# Designing a minibinder against a 2Fe-2S ferredoxin domain

A hydrophobic leucine sits on a helix crowded with acidic side chains, with loops offering backbone groups and a tyrosine nearby. This is the site on our target, a 2Fe-2S ferredoxin-type domain-containing protein from Bilateria. Every structure and binding effect described here is computed, and none is an experimental measurement.

Target sequence: MGQSQTRSRSQCRSKKEEITVNFLNRDGETFTVKAKVGETLLDTVIDNDVDIDGFGACEGTLACSTCHLVFDEDIYESLPEKLDEEEDMLDLAYGLEDTSRLGCQICLTKEMDNMIARVPEGINDARDV

Starting minibinder, 91 residues: PPDEFFEKEFEELFKGYVKYAKKQKKSPEELGGIQLEEFLYYLVKYYGPEAAKRFMAYLKKLTGGKREKRRKLIKKLRKYMEKRLKKELNQ

Structure prediction before any mutation:
Amino acid sequence: MGQSQTRSRSQCRSKKEEITVNFLNRDGETFTVKAKVGETLLDTVIDNDVDIDGFGACEGTLACSTCHLVFDEDIYESLPEKLDEEEDMLDLAYGLEDTSRLGCQICLTKEMDNMIARVPEGINDARDV
Amino acid sequence: PPDEFFEKEFEELFKGYVKYAKKQKKSPEELGGIQLEEFLYYLVKYYGPEAAKRFMAYLKKLTGGKREKRRKLIKKLRKYMEKRLKKELNQ
């Protein structure tokens, strides 16, 4: 059995082509990084050491919601349907929004160049308000 | 225990989470509404992703695999965990 049913780093084929991805953190700061077409947003965060606390705790195995990101509607509408396991974990997530997905399930395409992936509200945001 | 929400495995895991939350000195008010997500993070962090998957499978079993029933169960579970954490963390 060479692959799991989850979209892991090894499951998305790496491409030579790079795109730009913008992570918008909870403080309103943007982290702009280069990402490889065919890799996941989890891979992107790990490979670029993007500073999102606790991100990807289950390493893409669909056992947590720590890679939860929020997308613009055009990006969200372009994504494949969620796996049942992804939807299950999103049901448990704090700060769930209509365009939420788990970053480990997002395989990057050329058309996603300059996309924005927003970090959702967390525990501290809910407490600090 | 008069109101066992969890079968034995998850009761023991939740007791561990309560001890963890006490060591973090978080107040029950700081945890209101989010304790389920914190519990899952605790499971992944300290017991690995398979523990969290078993917990999700347990919730699915309790609801016959029906997502709407599971969402209702999750709402009840959040209230149960909040009540229990308030009791345990205040005493």

That leucine is target Leu92, surrounded by binder Leu36 and Leu40 from helix 2, Met56 from helix 3 and Ile74 from helix 4. Binder Lys60, Arg67, Arg70 and Arg71 pair with the acidic patch of target Glu87, Asp88 and Asp91. Every replacement is made in the binder, and each mutant is built on and compared with the current lead, initially the starting design.

## Around the leucine and the cysteine-bearing loop

Q: What happens if we change glycine 33 to leucine and leucine 36 to phenylalanine?

A: Predicted binding is about the same, and the current lead stays. Binder loop position 33 gives up a faint contact with target Tyr94. Binder Phe36 only grazes target Leu92, which the leucine rests against, so the larger ring brings no closer fit.

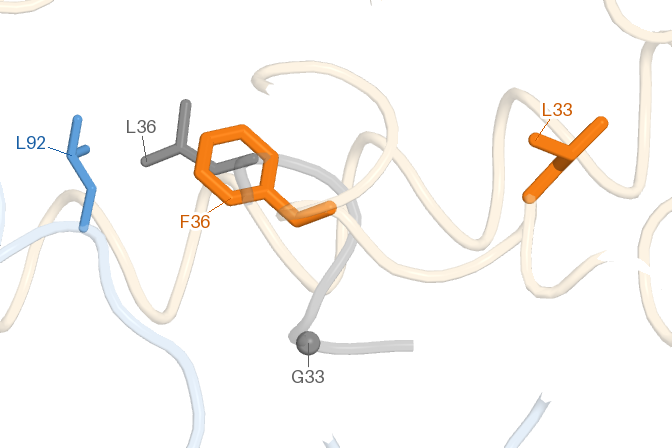
Leucine 36 to phenylalanine and glycine 33 to leucine near target Leu92, with old side chains gray, new ones orange and target residues blue. Only one of the repeated predictions is pictured each time, with dashes for its possible hydrogen bonds; the description keeps to bonds found in a majority of the models.

Q: How about alanine 52 to tryptophan with lysine 53 to arginine, both on helix 3?

A: The pair is predicted to diminish binding. Binder Trp52 reaches beyond target Ala63 to Met89 and Leu92, but binder Arg53 loses the lysine's hydrogen bond to the target Thr61 backbone and its contact with Ala63. Binder Val44 and Met56 also lose some packing. Keeping a charge does not guarantee keeping an interaction.

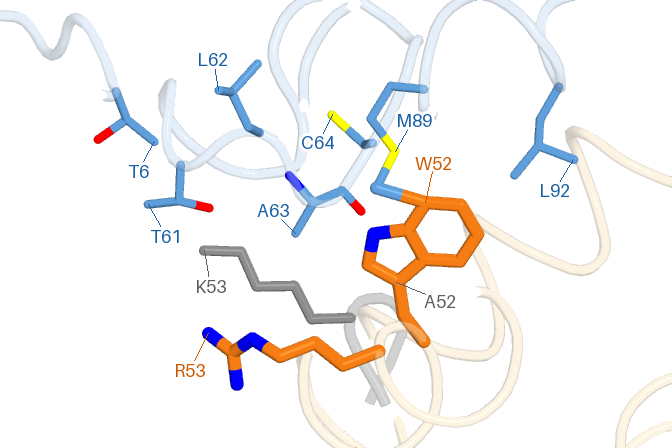
Alanine 52 to tryptophan and lysine 53 to arginine, with target Thr61, Ala63, Met89 and Leu92.

Q: What follows from leucine 36 to histidine and methionine 56 to asparagine?

A: A predicted loss. Binder His36 leaves target Leu92 and merely brushes Ser65, while binder Asn56 keeps target Met89 and Leu92 but lets go of Asp88. The binder shifts, and its Glu37 loses a hydrogen bond to the target Tyr94 backbone. These polar side chains probably cover the hydrophobic patch less well.

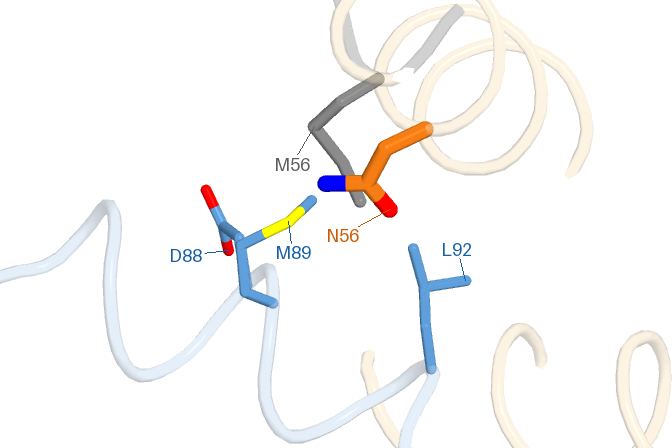
Methionine 56 to asparagine, with target Asp88, Met89 and Leu92.

Q: And valine 44 to tyrosine with arginine 78 to isoleucine?

A: The predicted loss is large. In the current lead, Val44 on helix 2 nestles against target Ala57 and Cys58, while binder Arg78 on helix 4 skims target Asp91 through Ala93. The mutant cannot be placed reliably, so its contacts are unknown. Tyrosine may be too bulky beside the target loop.

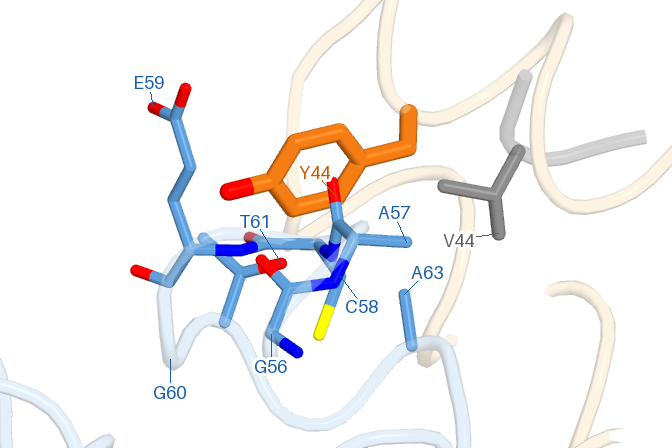
Valine 44 to tyrosine, laid onto the earlier design's pose, with target Ala57, Cys58 and Ala63.

## The acidic helix and the rim

Q: What do you expect from arginine 67 to glutamate and arginine 78 to lysine?

A: This mutant is predicted to diminish binding. Binder Glu67 abandons the arginine's salt bridges to target Asp88 and Asp91, and binder Lys78 has no lasting contact. Binder Glu37 gains a hydrogen bond to target Ser65, but facing acid with acid plausibly costs more.

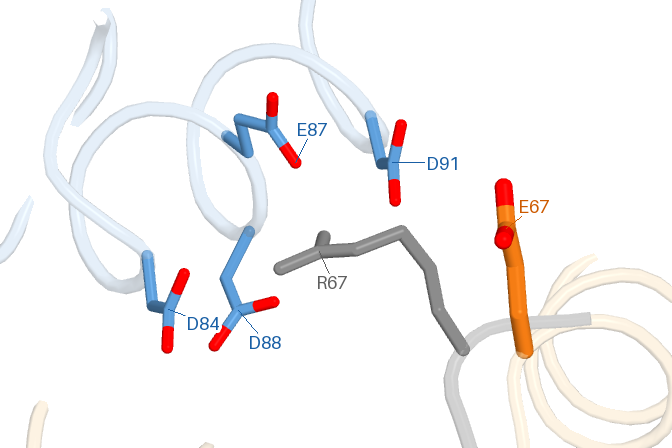
Arginine 67 to glutamate, with target Asp84, Glu87, Asp88 and Asp91.

Q: Where do glutamate 29 to tyrosine and glutamate 38 to lysine take us?

A: Predicted binding holds level, and neither is kept. Binder loop position 29 stays off the target, while Lys38 on helix 2 newly meets target Ala126 and Val129. Binder Tyr20 and Arg67 also gain hydrogen bonds to the target backbone. Added contacts need not mean a predicted gain.

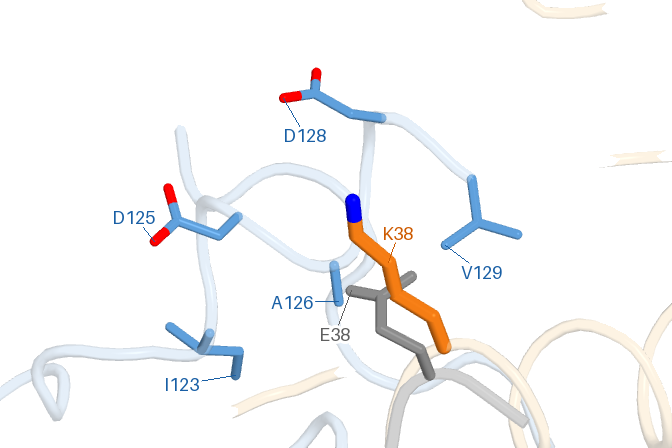
Glutamate 38 to lysine, with target Asp125, Ala126, Asp128 and Val129.

## Helices 2 and 3 and the adjoining loop

Q: What comes of leucine 31 to glutamate with leucine 40 to tyrosine?

A: A loss is predicted. Binder Glu31 picks up only a glancing contact with target Arg127. Binder Tyr40 keeps target Leu92 and adds Met89, but the binder moves, separating its Tyr41, Val44 and Ala52 from target Ala57, Cys58 and Ala63, respectively. The ring may be levering it off that loop.

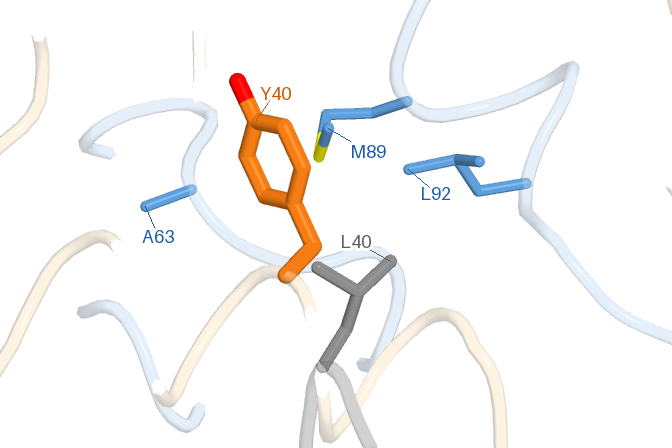
Leucine 40 to tyrosine, with target Ala63, Met89 and Leu92.

Q: How does alanine 52 to tyrosine fare alongside arginine 67 to valine?

A: Together they are predicted to diminish binding sharply. No dependable bound arrangement emerges. Tyrosine may crowd target Ala63, where the alanine fits, and valine cannot form the arginine's salt bridges. Either replacement, or both, could be responsible.

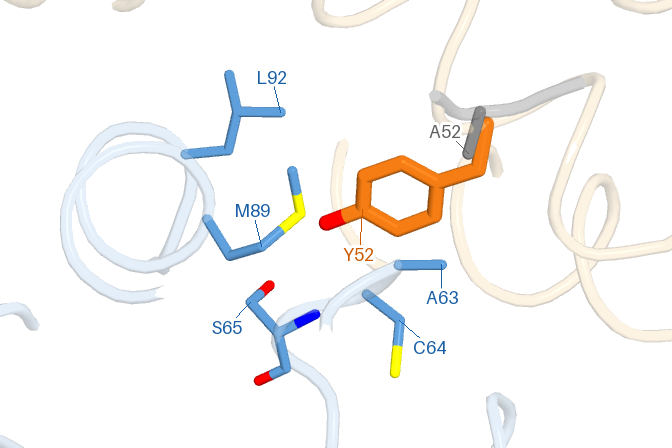
Alanine 52 to tyrosine, with target Ala63, Cys64, Ser65, Met89 and Leu92.

Q: What about lysine 26 to isoleucine and glutamate 37 to glutamine?

A: A large predicted gain makes this mutant the current lead. Binder Gln37 keeps the hydrogen bond to the target Tyr94 backbone, gives up packing against Ala93 and adds a hydrogen bond to Ser65. Binder Ile26 lightly meets target Ile123, where the lysine has no stable partner, and binder Arg78 now bonds to the target Asp91 backbone.

An amide can both donate and accept hydrogen bonds, and shedding a negative charge may suit this acidic target. Still, the replacements arrive together, so they share the credit.

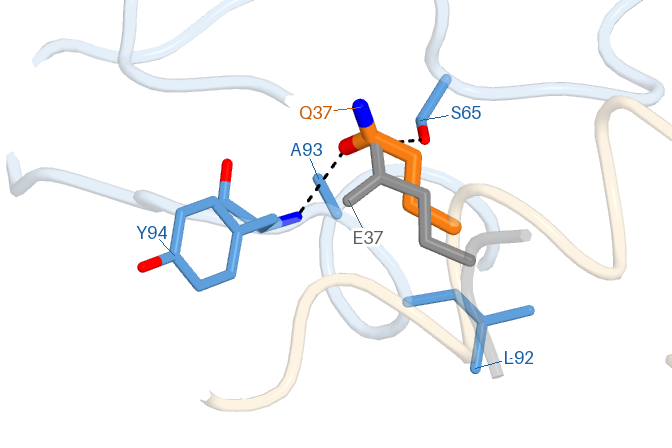
Glutamate 37 to glutamine, with target Ser65, Leu92, Ala93 and Tyr94.

Q: What happens with lysine 53 to methionine and leucine 59 to lysine?

A: We get a large predicted loss. Binder Met53 rests against target Thr61 but lacks the amino group that bonds to its backbone. Binder Lys59 loses the leucine's slight contact with target Leu92, and binder Leu40 slips from that residue to target Met89. Other gains, including a salt bridge from binder Lys60 to target Glu85, apparently fail to compensate.

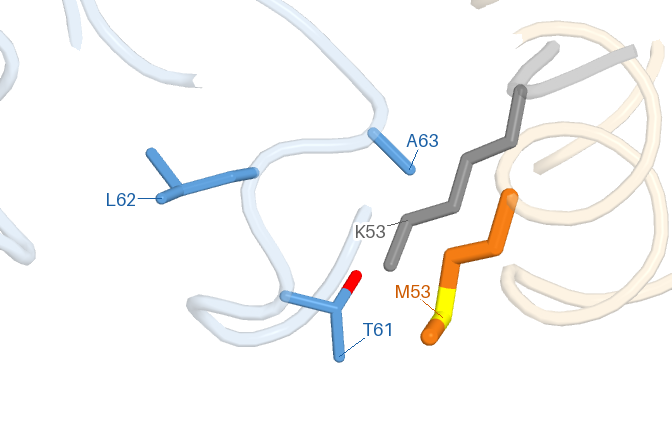
Lysine 53 to methionine, with target Thr61, Leu62 and Ala63.

Q: And isoleucine 34 to lysine with leucine 40 to asparagine?

A: The pair is predicted to boost binding, and both join the current lead. Binder Lys34 stays against target Tyr94, trading the isoleucine's Ile123 contact for a salt bridge to target Glu121 and a hydrogen bond to the Gly122 backbone. Binder Asn40 still touches target Leu92 and adds a hydrogen bond to the Ala63 backbone. Each retains some packing while finding a polar partner, which may explain their joint effect.

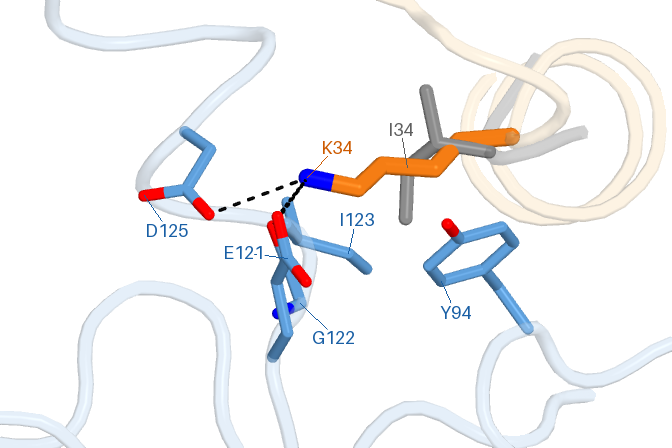
Isoleucine 34 to lysine, with target Tyr94, Glu121, Gly122 and Ile123.

Q: What if we now change isoleucine 26 to lysine and glutamine 37 to asparagine?

A: The result is a predicted loss. Binder position 26 goes from no lasting contact to brushing target Ala126. Binder Asn37 touches target Tyr94 without the glutamine's backbone hydrogen bond, and binder Asn40 parts from target Leu92. Asparagine, one carbon shorter, may lack the reach, although positions 26 and 37 again change together.

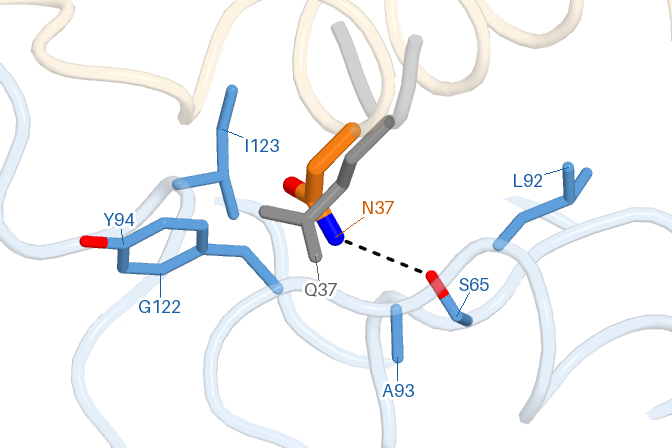
Glutamine 37 to asparagine, with target Ser65, Leu92, Ala93 and Tyr94.

## The binder's periphery and helix 4

Q: What do glutamate 4 to lysine and glycine 32 to alanine do?

A: Predicted binding hardly moves, so the current lead stands. Binder position 4 stays off the target, and Ala32 loses the glycine's faint touch on target Tyr94. Elsewhere, binder Tyr17 and Tyr20 gain packing, while binder Glu30 nears the like-charged target Glu121 and binder Arg78 loses its bond to target Asp91. These effects may cancel.

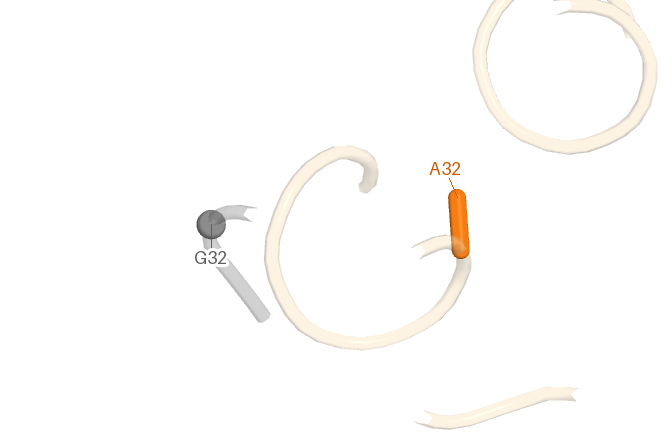
Glycine 32 to alanine, with the old binder laid onto the new pose and no target residue close enough to draw.

Q: How about glutamate 4 to lysine with glycine 16 to aspartate?

A: No appreciable change is predicted, and neither is kept. Binder position 4, in a loop, and position 16, on helix 1, have no stable target contact before or after.

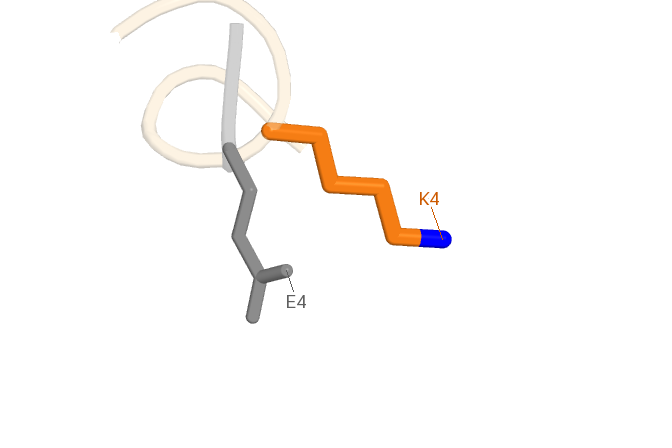
Glutamate 4 to lysine, with no target residue near enough to show.

Q: And glutamate 4 to lysine with phenylalanine 5 to tyrosine?

A: Predicted binding is again much the same, leaving the current lead in place. Neither loop position engages the target in either form. Binder Val44 loses its contact with target Ala63 at no evident cost.

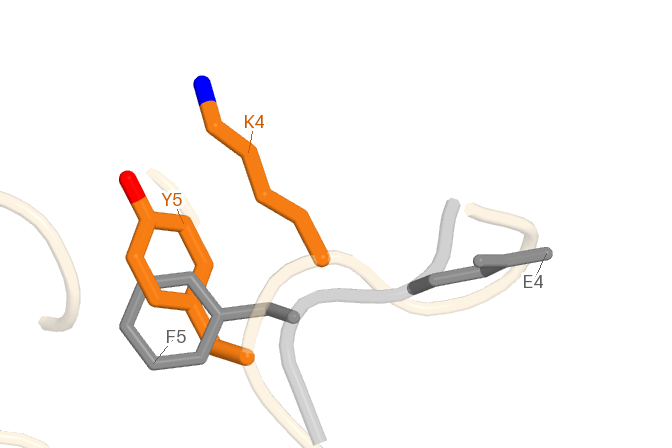
Glutamate 4 to lysine and phenylalanine 5 to tyrosine, with no target residue within drawing range.

Q: What follows from leucine 31 to tyrosine and arginine 67 to aspartate?

A: They are predicted to diminish binding. Binder Tyr31 gains just a light touch on target Arg127. Binder Asp67 forfeits the arginine's salt bridges to target Glu87, Asp88 and Asp91 and its hydrogen bond to the Asp84 backbone, and puts a negative charge beside Glu87. That probably outweighs new contacts from binder Asn40 to target Cys64 and binder Arg70 to target Asp91.

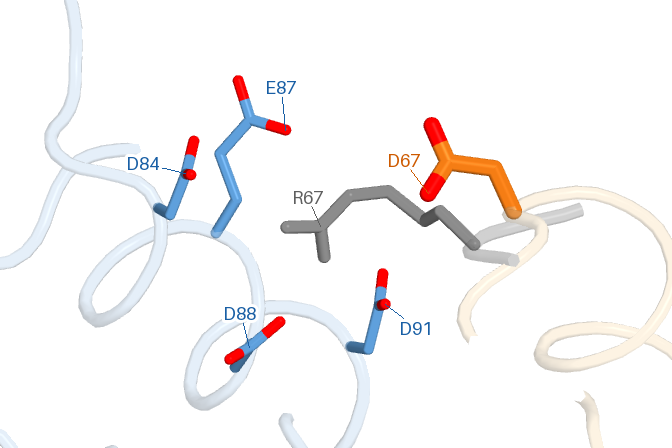
Arginine 67 to aspartate, with target Asp84, Glu87, Asp88 and Asp91.

## The whole interface

The best design carries lysine 26 to isoleucine, isoleucine 34 to lysine, glutamate 37 to glutamine and leucine 40 to asparagine. It shows a large predicted gain over the start, with a confidently modelled interface.

Final sequence: PPDEFFEKEFEELFKGYVKYAKKQKISPEELGGKQLQEFNYYLVKYYGPEAAKRFMAYLKKLTGGKREKRRKLIKKLRKYMEKRLKKELNQ

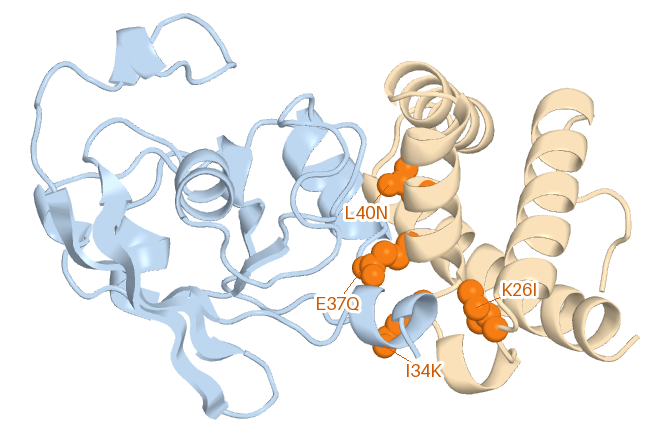
The final complex, with the target pale blue, the binder pale orange and side chains that differ from the start as orange spheres.

So what does this target want? The predictions favor hydrophobic cover for target Leu92 from binder Leu36, Met56 and Ile74. Beside it, they favor positive side chains at binder positions 60, 67, 70 and 71 facing the acidic helix, with Arg78 bonding to the target backbone.

Along the target's loops, they favor polar groups with suitable reach: binder Lys34 for target Glu121, and binder Gln37, Asn40 and Lys53 for the backbones of target Tyr94, Ala63 and Thr61, respectively. Compact binder Val44 and Ala52 lie against the cysteine-bearing loop, alongside Tyr41.

Because replacements come in pairs, advice on any single position is an inference. With that caution, the predictions favor avoiding bulky rings at binder positions 40, 44 and 52, polar replacements at 36 and 56 together, a shorter amide at 37, and the removal of Lys53 or Arg67.